Side-chain swaps in a nanobody against a Demequina DUF4440 protein

Target, a DUF4440 domain-containing protein from Demequina: MDELTLQALEESMWRPETRFDRAYMEAILAPGFLEIGQSGRVWSREDSVGLAPVAIDVHLPLGRLEVVELAPDVAQVRYTSTPEHGSRGAALRSSIWVRTDRWRLQFHQATPTAT

Starting nanobody, the binder: QVQLVESGGRLVQTGGSLRLSCAASGDTFSIYNVGWFRQAPGKEREFVAAISWSGGSTYYADSVAGRFTISRDNAKNTVALQMNSLKPEDTAIYYCAATLENSITGKYAYWGQGTQVTVSS

In silico complex, binder last:
């Protein structure tokens, strides 16, 4: 149950219909959300719900995700994102989802793959 | 670090066309995701169009979809915004922005100084 739900939630962050919807992002990001981007920059929740969408180049569906229950109502999602176009830009990714009244994204970190 | 310079903004009549260009220096543009934004007086900066580093994905704000086209020419180290069927509400300072991020929520790290587009009745 939670694996399919968390996979769908993670994939929604890579779909324009949800990613570029301010109301959706306001609802899905936890109050303390923080992202460490593959550039090494840190992005706050306020940065993430702003009006500055970046073009998405990640192949969907994401394929096989590892979902690990870290605690009741806390899950880690791990996967490799693959670019839709070109041979560069793959990254290892980890997301932390926390459930209160619903699952919300608490943290995301990308690590570029070697070469 | 990449530095961005926009050009091509000018006064045009309603219904006209205009092509904006964003040139990069200090780094190779082909590894950057790029977007165009605009800000009218008294309003917040708003998204216009985005293109991925490869050119394979493009996105447009609803207000410009079908009228504007973003493209990139990596050999010339430039990104362009072709604006057709211009309306007075397209009047704004237009900004080019770039990032290395292909992140789940990421934003643009580098911004140009802007170029003025004015669309008259």
């Amino acid at each position: 149950m939670d694996e399919l739900t968390l996979q769908a939630l993670e994939e929604s962050m890579w779909r324009p219909e949800t990613r570029f919807d301010r109301a959706y992002m306001e609802a899905i990001l936890a109050p303390g959300f923080l992202e460490i981007g593959q550039s090494g920059r840190v992005w706050s929740r306020e940065d993430s719900v702003g009006l500055a969408p970046v073009a998405i180049d990640v192949h969907l569906p994401l394929g096989r995700l590892e979902v690990v229950e870290l605690a009741p109502d806390v899950a880690q999602v791990r996967y490799t994102s693959t670019p839709e176009h070109g041979s560069r830009g793959a990254a290892l990714r980890s997301s932390i989802w926390v459930r209160t009244d619903r699952w919300r994204l608490q943290f995301h970190q990308a690590t570029p793959t070697a070469t | 670090q990449v530095q961005l310079v926009e050009s091509g903004g000018r006064l045009v009549q309603t219904g006209g066309s205009l092509r904006l260009s964003c040139a990069a220096s200090g780094d190779t543009f082909s590894i950057y995701n790029v977007g165009w934004f605009r800000q009218a007086p008294g309003k917040e900066r708003e998204f216009v169009a985005a293109i991925s580093w490869s050119g394979g994905s493009t996105y447009y704000a609803d207000s410009v979809a079908g009228r504007f086209t973003i493209s990139r020419d990596n050999a010339k180290n430039t990104v362009a915004l072709q604006m057709n069927s211009l309306k007075p509400e397209d009047t704004a300072i237009y900004y080019c922005a770039a990032t290395l991020e292909n992140s789940i929520t990421g934003k643009y790290a580098y911004w140009g100084q802007g170029t003025q587009v004015t669309v008259s009745s």

Both chains were numbered sequentially, with no antibody numbering scheme. At the starting site, the binder's CDR3 lay across target W14, R19, E35 and W43, while CDR2 and the framework met the target loop from A52 to I56. All structures and binding effects here were computed, not measured. Each design was built on and compared with the best so far, called the template. Residues are the binder's unless marked as the target's.

The first design was T28I+G106A+A109D. T28 had no steady contact, G106 grazed the target, and A109 rested on target R41. Here was the deal with this variant: it was predicted to bind better, and it became the template. D109 formed a salt bridge with target R41, and K107 gained one with target D47, while I28 and A106 touched little or nothing. Charge pairing was the likely gain, though no swap was isolated.

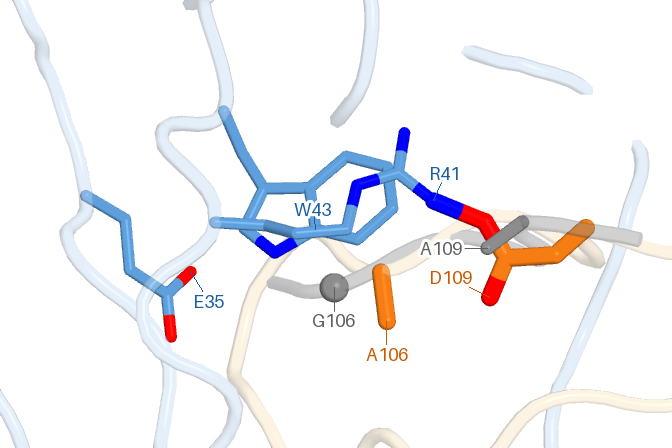
G106A and A109D near target E35, R41 and W43, with old side chains gray, new ones orange and target residues blue. These views use one predicted model apiece and draw its polar contacts as dashes; some don't hold up in repeat predictions, and the text doesn't count them.

Next came V34M, at a CDR1 position with no steady target contact. As for this swap, the binder ended up with about the same predicted binding, and the template stayed. M34 did not reach the target either, and small contact gains at L100 and D109 brought no clear benefit.

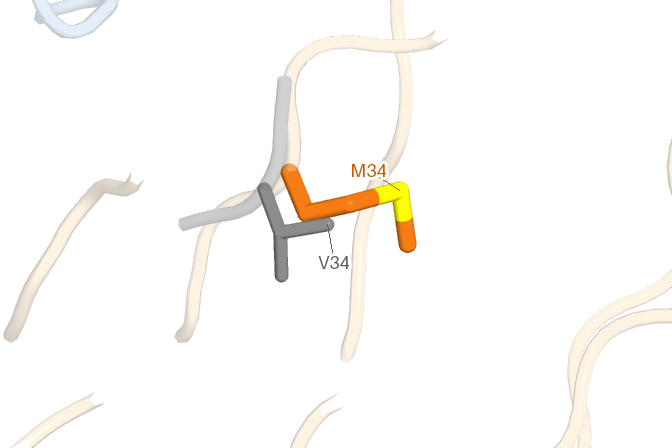
V34M, with no target residue close enough to draw.

In A50I+Y59F+K107Y, A50 had sat against target V54 and A55, Y59 against target P16, F20 and P53, and K107 against target W43 and its salt-bridge partner D47. With these swaps present, the modelled hold loosened greatly. No reliable pose emerged. Crowding at position 50 or the lost charge pair could have contributed.

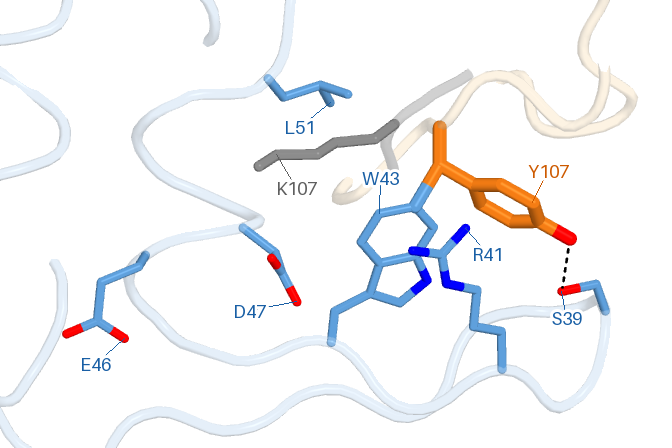
K107Y near target W43, D47 and L51.

W53R+Y108F changed two aromatics. W53 had leaned on target R88, and Y108 had covered target A52 to V54, hydrogen bonding to the backbone of P53. The computed outcome was a strongly destabilized complex. The binder could not be placed with confidence. R53 may have been repelled by target R88, but its effect was not separated from that of the missing hydroxyl.

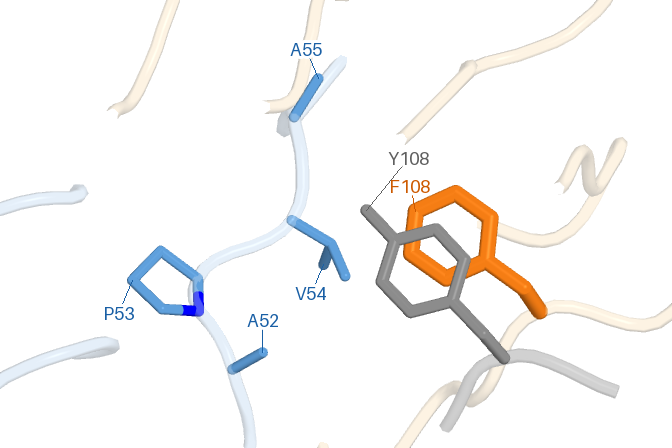
Y108F beside target A52, P53 and V54.

S54D+S57K+D109P replaced three hydrogen-bonding or charged residues. S54 had bonded to target D57, S57 to the backbone of target I56, and D109 to target R41. This variant was predicted to bind far worse. It gave no trustworthy pose. Plausibly, D54 put like charges together, and proline could not replace the salt bridge.

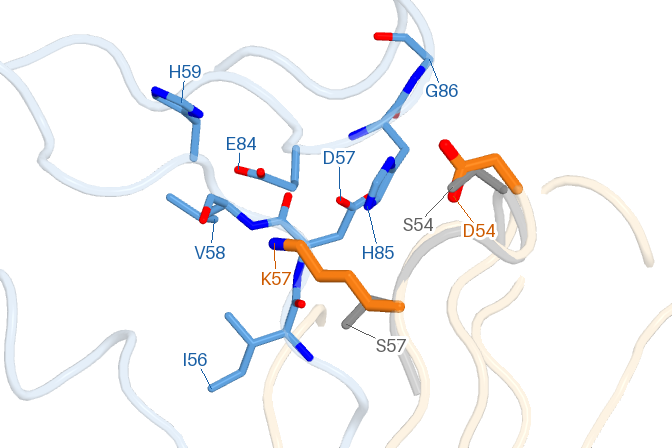
S57K and S54D overlaid on the template's pose, near target I56, D57 and H85.

S57N+Y59R altered the CDR2 pair that bonded to target I56 and covered target P16, F20 and P53. As for these swaps, the binder ended up with worse predicted binding. N57 kept the backbone bond and added one to target H85, but R59 touched only target F20. Losing an aromatic ring over that nonpolar patch probably outweighed the new bond.

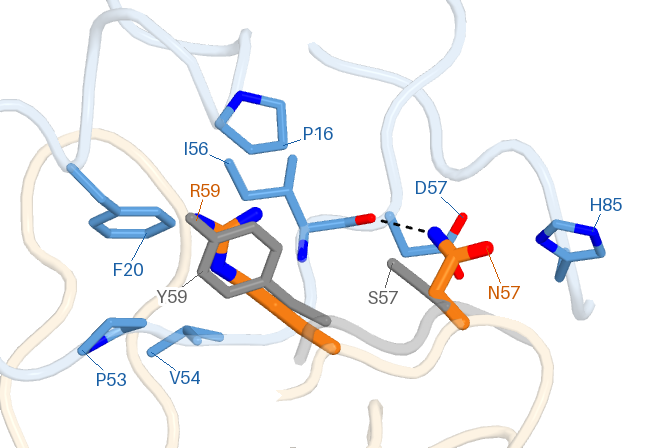
S57N and Y59R near target P16, F20, I56 and H85.

E101Y+A106R+Y108F lay entirely in CDR3. E101 had hydrogen bonded to target Q38 and S39, A106 had barely reached the target, and Y108 had covered target A52 to V54. With all three in place, the predicted hold was much looser. No dependable pose was found. Tyrosine would likely disrupt the glutamate's bonds, and arginine may not have fitted at 106.

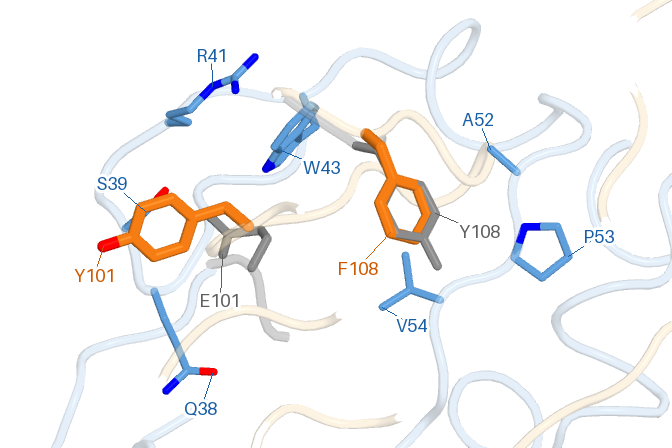
E101Y and Y108F overlaid on the template's pose, near target Q38, S39, W43 and P53.

In N33L+S54A+T99Y, N33 and T99 had both touched target V54, and S54 had bonded to target D57. The modelled result was severe destabilization. The complex had no convincing arrangement. Alanine could not make the serine's bond, and two larger side chains may have crowded target V54.

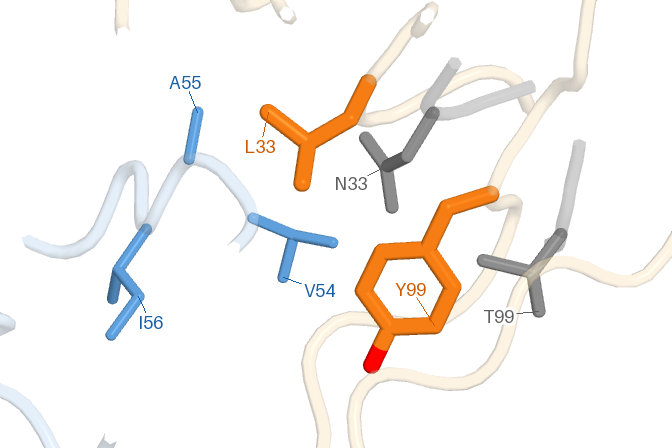
N33L and T99Y around target V54, A55 and I56.

A50D+T105D+Y108T followed. A50 and Y108 had lain on the target loop around V54, while T105 had bonded to target E35 through both backbone and side chain. The prediction for this variant was far worse binding. No pose was reliable. D105 would have faced another carboxylate and D50 a nonpolar surface, both likely costly.

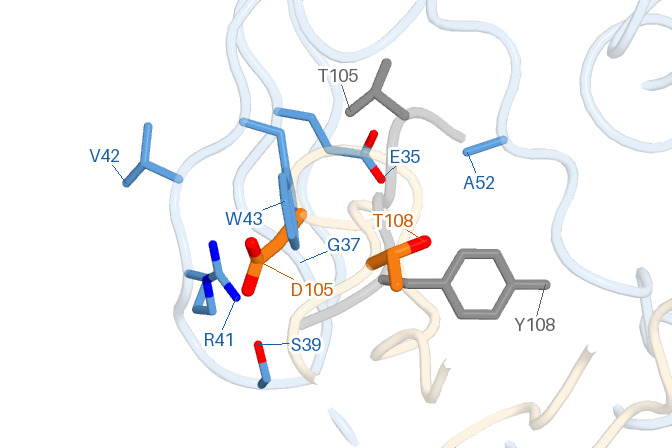
T105D and Y108T overlaid on the template's pose, near target E35, W43 and A52.

A50E+I104V+K107N changed the alanine by target V54, the isoleucine nestled among target M13, W14 and H108, and the lysine paired with target D47. Here the binder ended up with much poorer computed binding. Its position on the target was uncertain. A charge against the nonpolar loop and a less well filled pocket were possible causes.

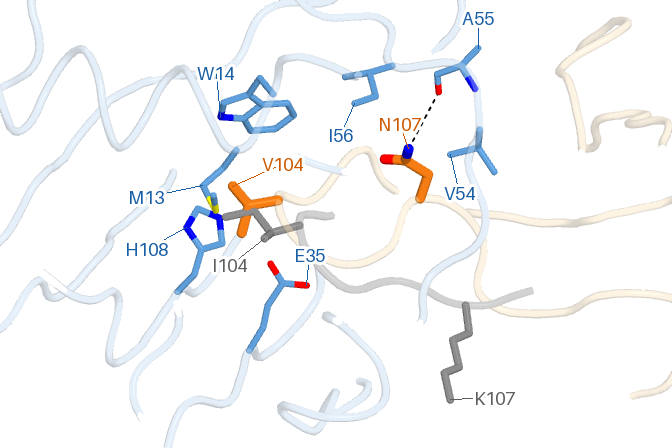
I104V and K107N with target M13, W14, E35 and H108.

I104M changed only the residue in that pocket, whose backbone also bonded to target R19 and E35. With methionine present, the predicted hold stayed about the same, and the template was kept. M104 touched the same three pocket residues, although backbone bonds to target E35 and R93 were lost. The pocket seemed to accept another sizeable hydrophobic side chain.

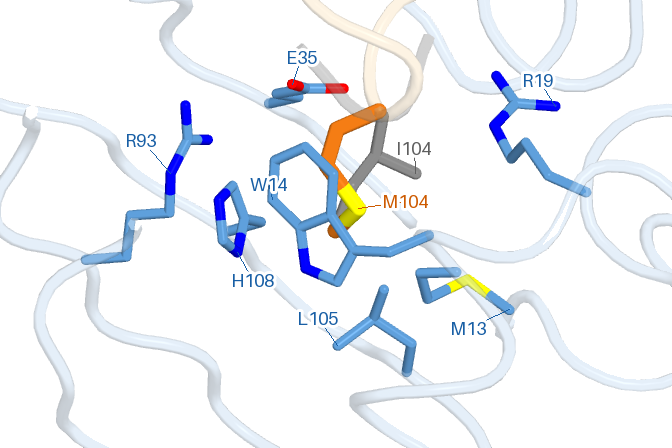
I104M among target M13, W14 and H108.

In S57I+S103D, S57 had bonded to target I56 and touched target D57, while S103 had only brushed target W14, R19, E35, G37 and R93. The predicted outcome was a far less stable complex. No credible pose remained. Isoleucine offered no side-chain hydrogen bond, and D103 may have been repelled by target E35.

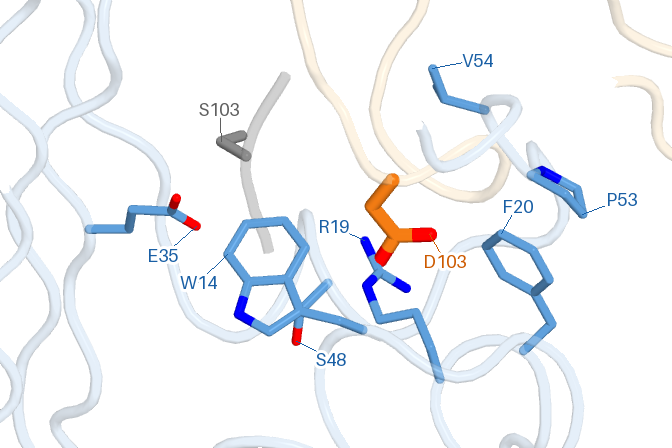
S103D overlaid on the template's pose, near target W14, R19 and E35.

N33L+W53Y+K107F replaced residues touching, in order, target V54, target R88, and target W43 and D47. This variant was expected to bind worse. The pose shifted: L33 moved to target D57, Y53 scarcely met target R88, and F107 kept target W43 without the salt bridge. The loss may have been spread over the rearranged interface.

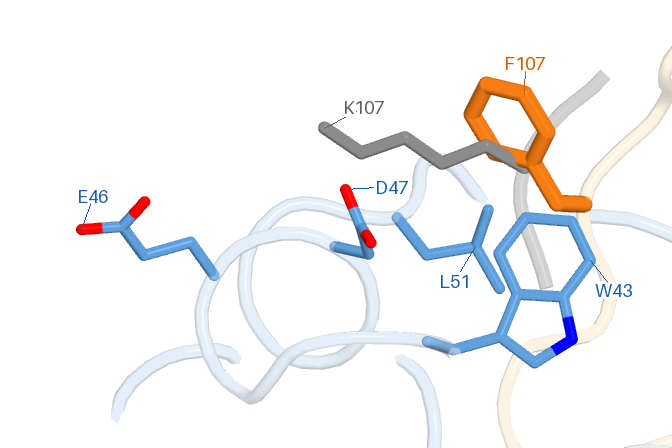
K107F near target W43, D47 and L51.

S30R+T105S+Y108F came next. S30 had no steady contact, T105 had bonded to target E35, and Y108 to the backbone of target P53. As for this set, the binder ended up with better predicted binding, and it became the template. S105 kept target E35 and also bonded to target S48, N33 gained a bond to the backbone of target A55, and R30 made no steady contact. F108 retained only target V54, and K107 lost its salt bridge, so neither that bridge nor the tyrosine hydroxyl appeared essential. The smaller serine may have seated CDR3 better, though it was not tested alone. Earlier losses involving Y108F now seemed more likely due to its companion swaps.

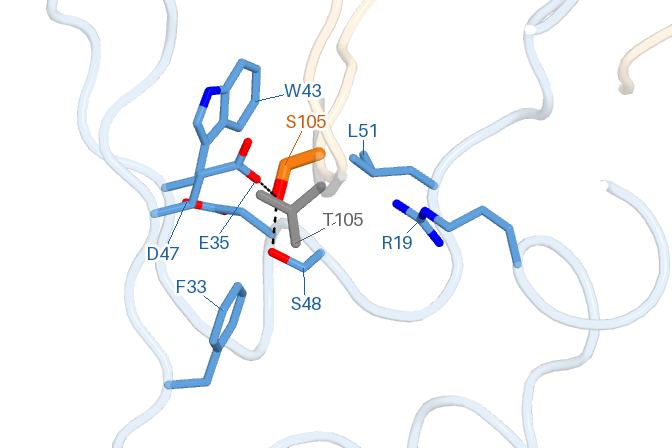
T105S near target E35, W43 and S48.

S105N+D109N put amides in place of the serine bonded to target E35 and S48 and the aspartate paired with target R41. With both present, the computed hold weakened sharply. The binder found no well-defined pose. N109 lacked the charge for a salt bridge, and asparagine may have been too large at 105.

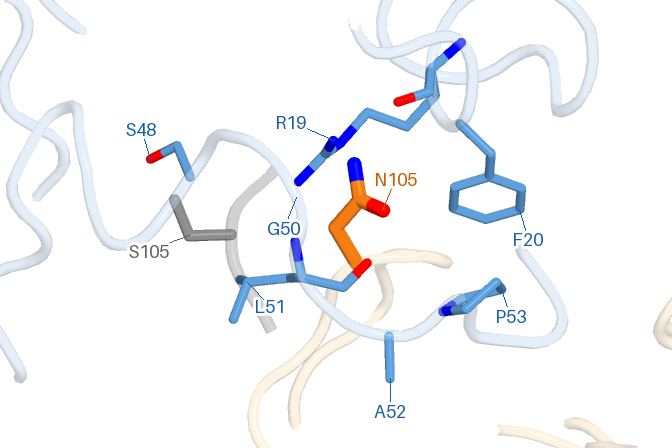
S105N overlaid on the template's pose, near target R19, S48 and L51.

F29D changed a CDR1 residue whose backbone bonded to target R88. The predicted outcome was a more stable complex, and this became the template. D29 kept that backbone bond, while N102 gained a bond to target R93, S103 one to target Q38, and K107 a contact with target L51. A negative charge near the arginine may have helped, but no salt bridge appeared, so the direct contacts did not explain the gain.

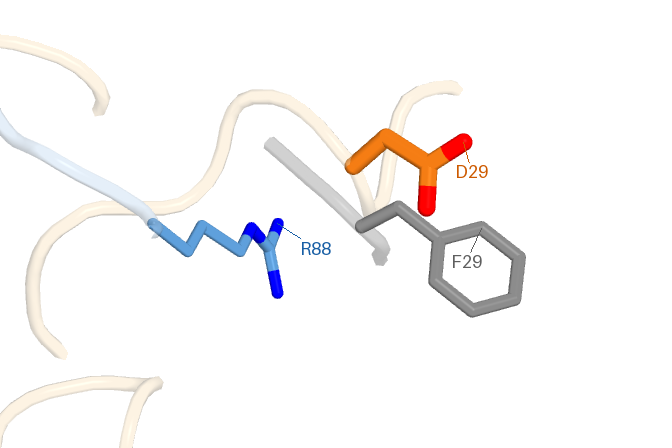
F29D beside target R88.

In Y32D+S103Y, Y32 had lain on target D57 and bonded to its backbone, and S103 had bonded to the backbone of target Q38. This variant was predicted to bind better, and it became the template. Y103 entered the pocket lined by target M13, W14, E35, L105 and H108 and hydrogen bonded to target E10. I104 now lay among target M13, R19, M25, L29 and F33, while D32 only grazed target Q38. Fuller burial of CDR3 was the likely reason, although the swaps came together.

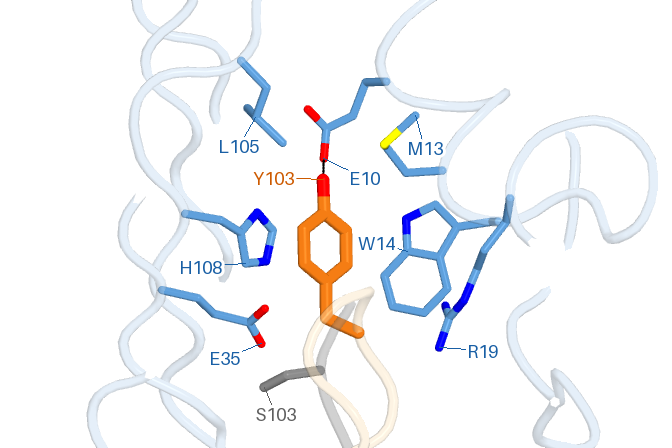
S103Y among target E10, M13, W14, L105 and H108.

Y103H changed only the ring that filled this pocket and reached target E10. As for histidine, the binder ended up with far worse predicted binding. H103 bonded to target E35, R93 and H108 but gave up target E10, M13 and L105, and R30 and L100 lost their contacts with target S39. New polar bonds apparently could not make up for a smaller, less hydrophobic ring.

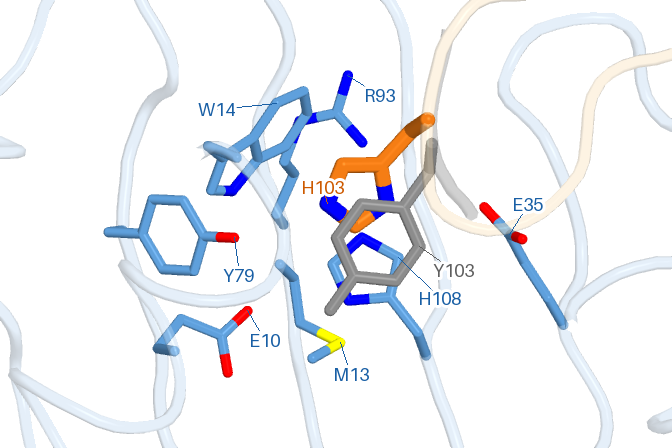
Y103H near target E10, W14, E35, R93 and H108.

The best design overall carried T28I+F29D+S30R+Y32D+S103Y+T105S+G106A+Y108F+A109D. It was predicted to bind far better than the start, with a confidently modelled interface.

Final sequence: QVQLVESGGRLVQTGGSLRLSCAASGDIDRIDNVGWFRQAPGKEREFVAAISWSGGSTYYADSVAGRFTISRDNAKNTVALQMNSLKPEDTAIYYCAATLENYISAKFDYWGQGTQVTVSS

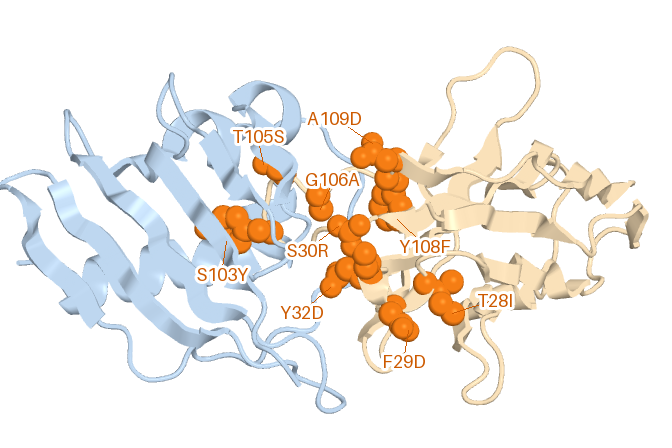
The whole final complex, target pale blue and binder pale orange, with side chains that differ from the start as orange spheres.

The predictions favored an interface carried by CDR3: tyrosine at 103, filling the target pocket at M13 and W14 and reaching E10, with a hydrophobic neighbor at 104. Around it they favored a small hydroxyl at 105 for target E35 and S48, glutamate at 101 for target Q38 and S39, and aspartate at 109 for target R41. The target loop from A52 to D57 was best served by a small residue at 50, aromatics at 59 and 108, and small polar residues at 33, 54 and 57. Aspartate was preferred to phenylalanine at 29, near target R88.

The clearest swap to avoid was histidine for tyrosine at 103. The predictions also disfavored bulk or charge at 50, new acids at 54, 103 or 105 near target carboxylates, arginine at 53 or 59, and loss of the charge at 109, though these warnings all came from combined swaps.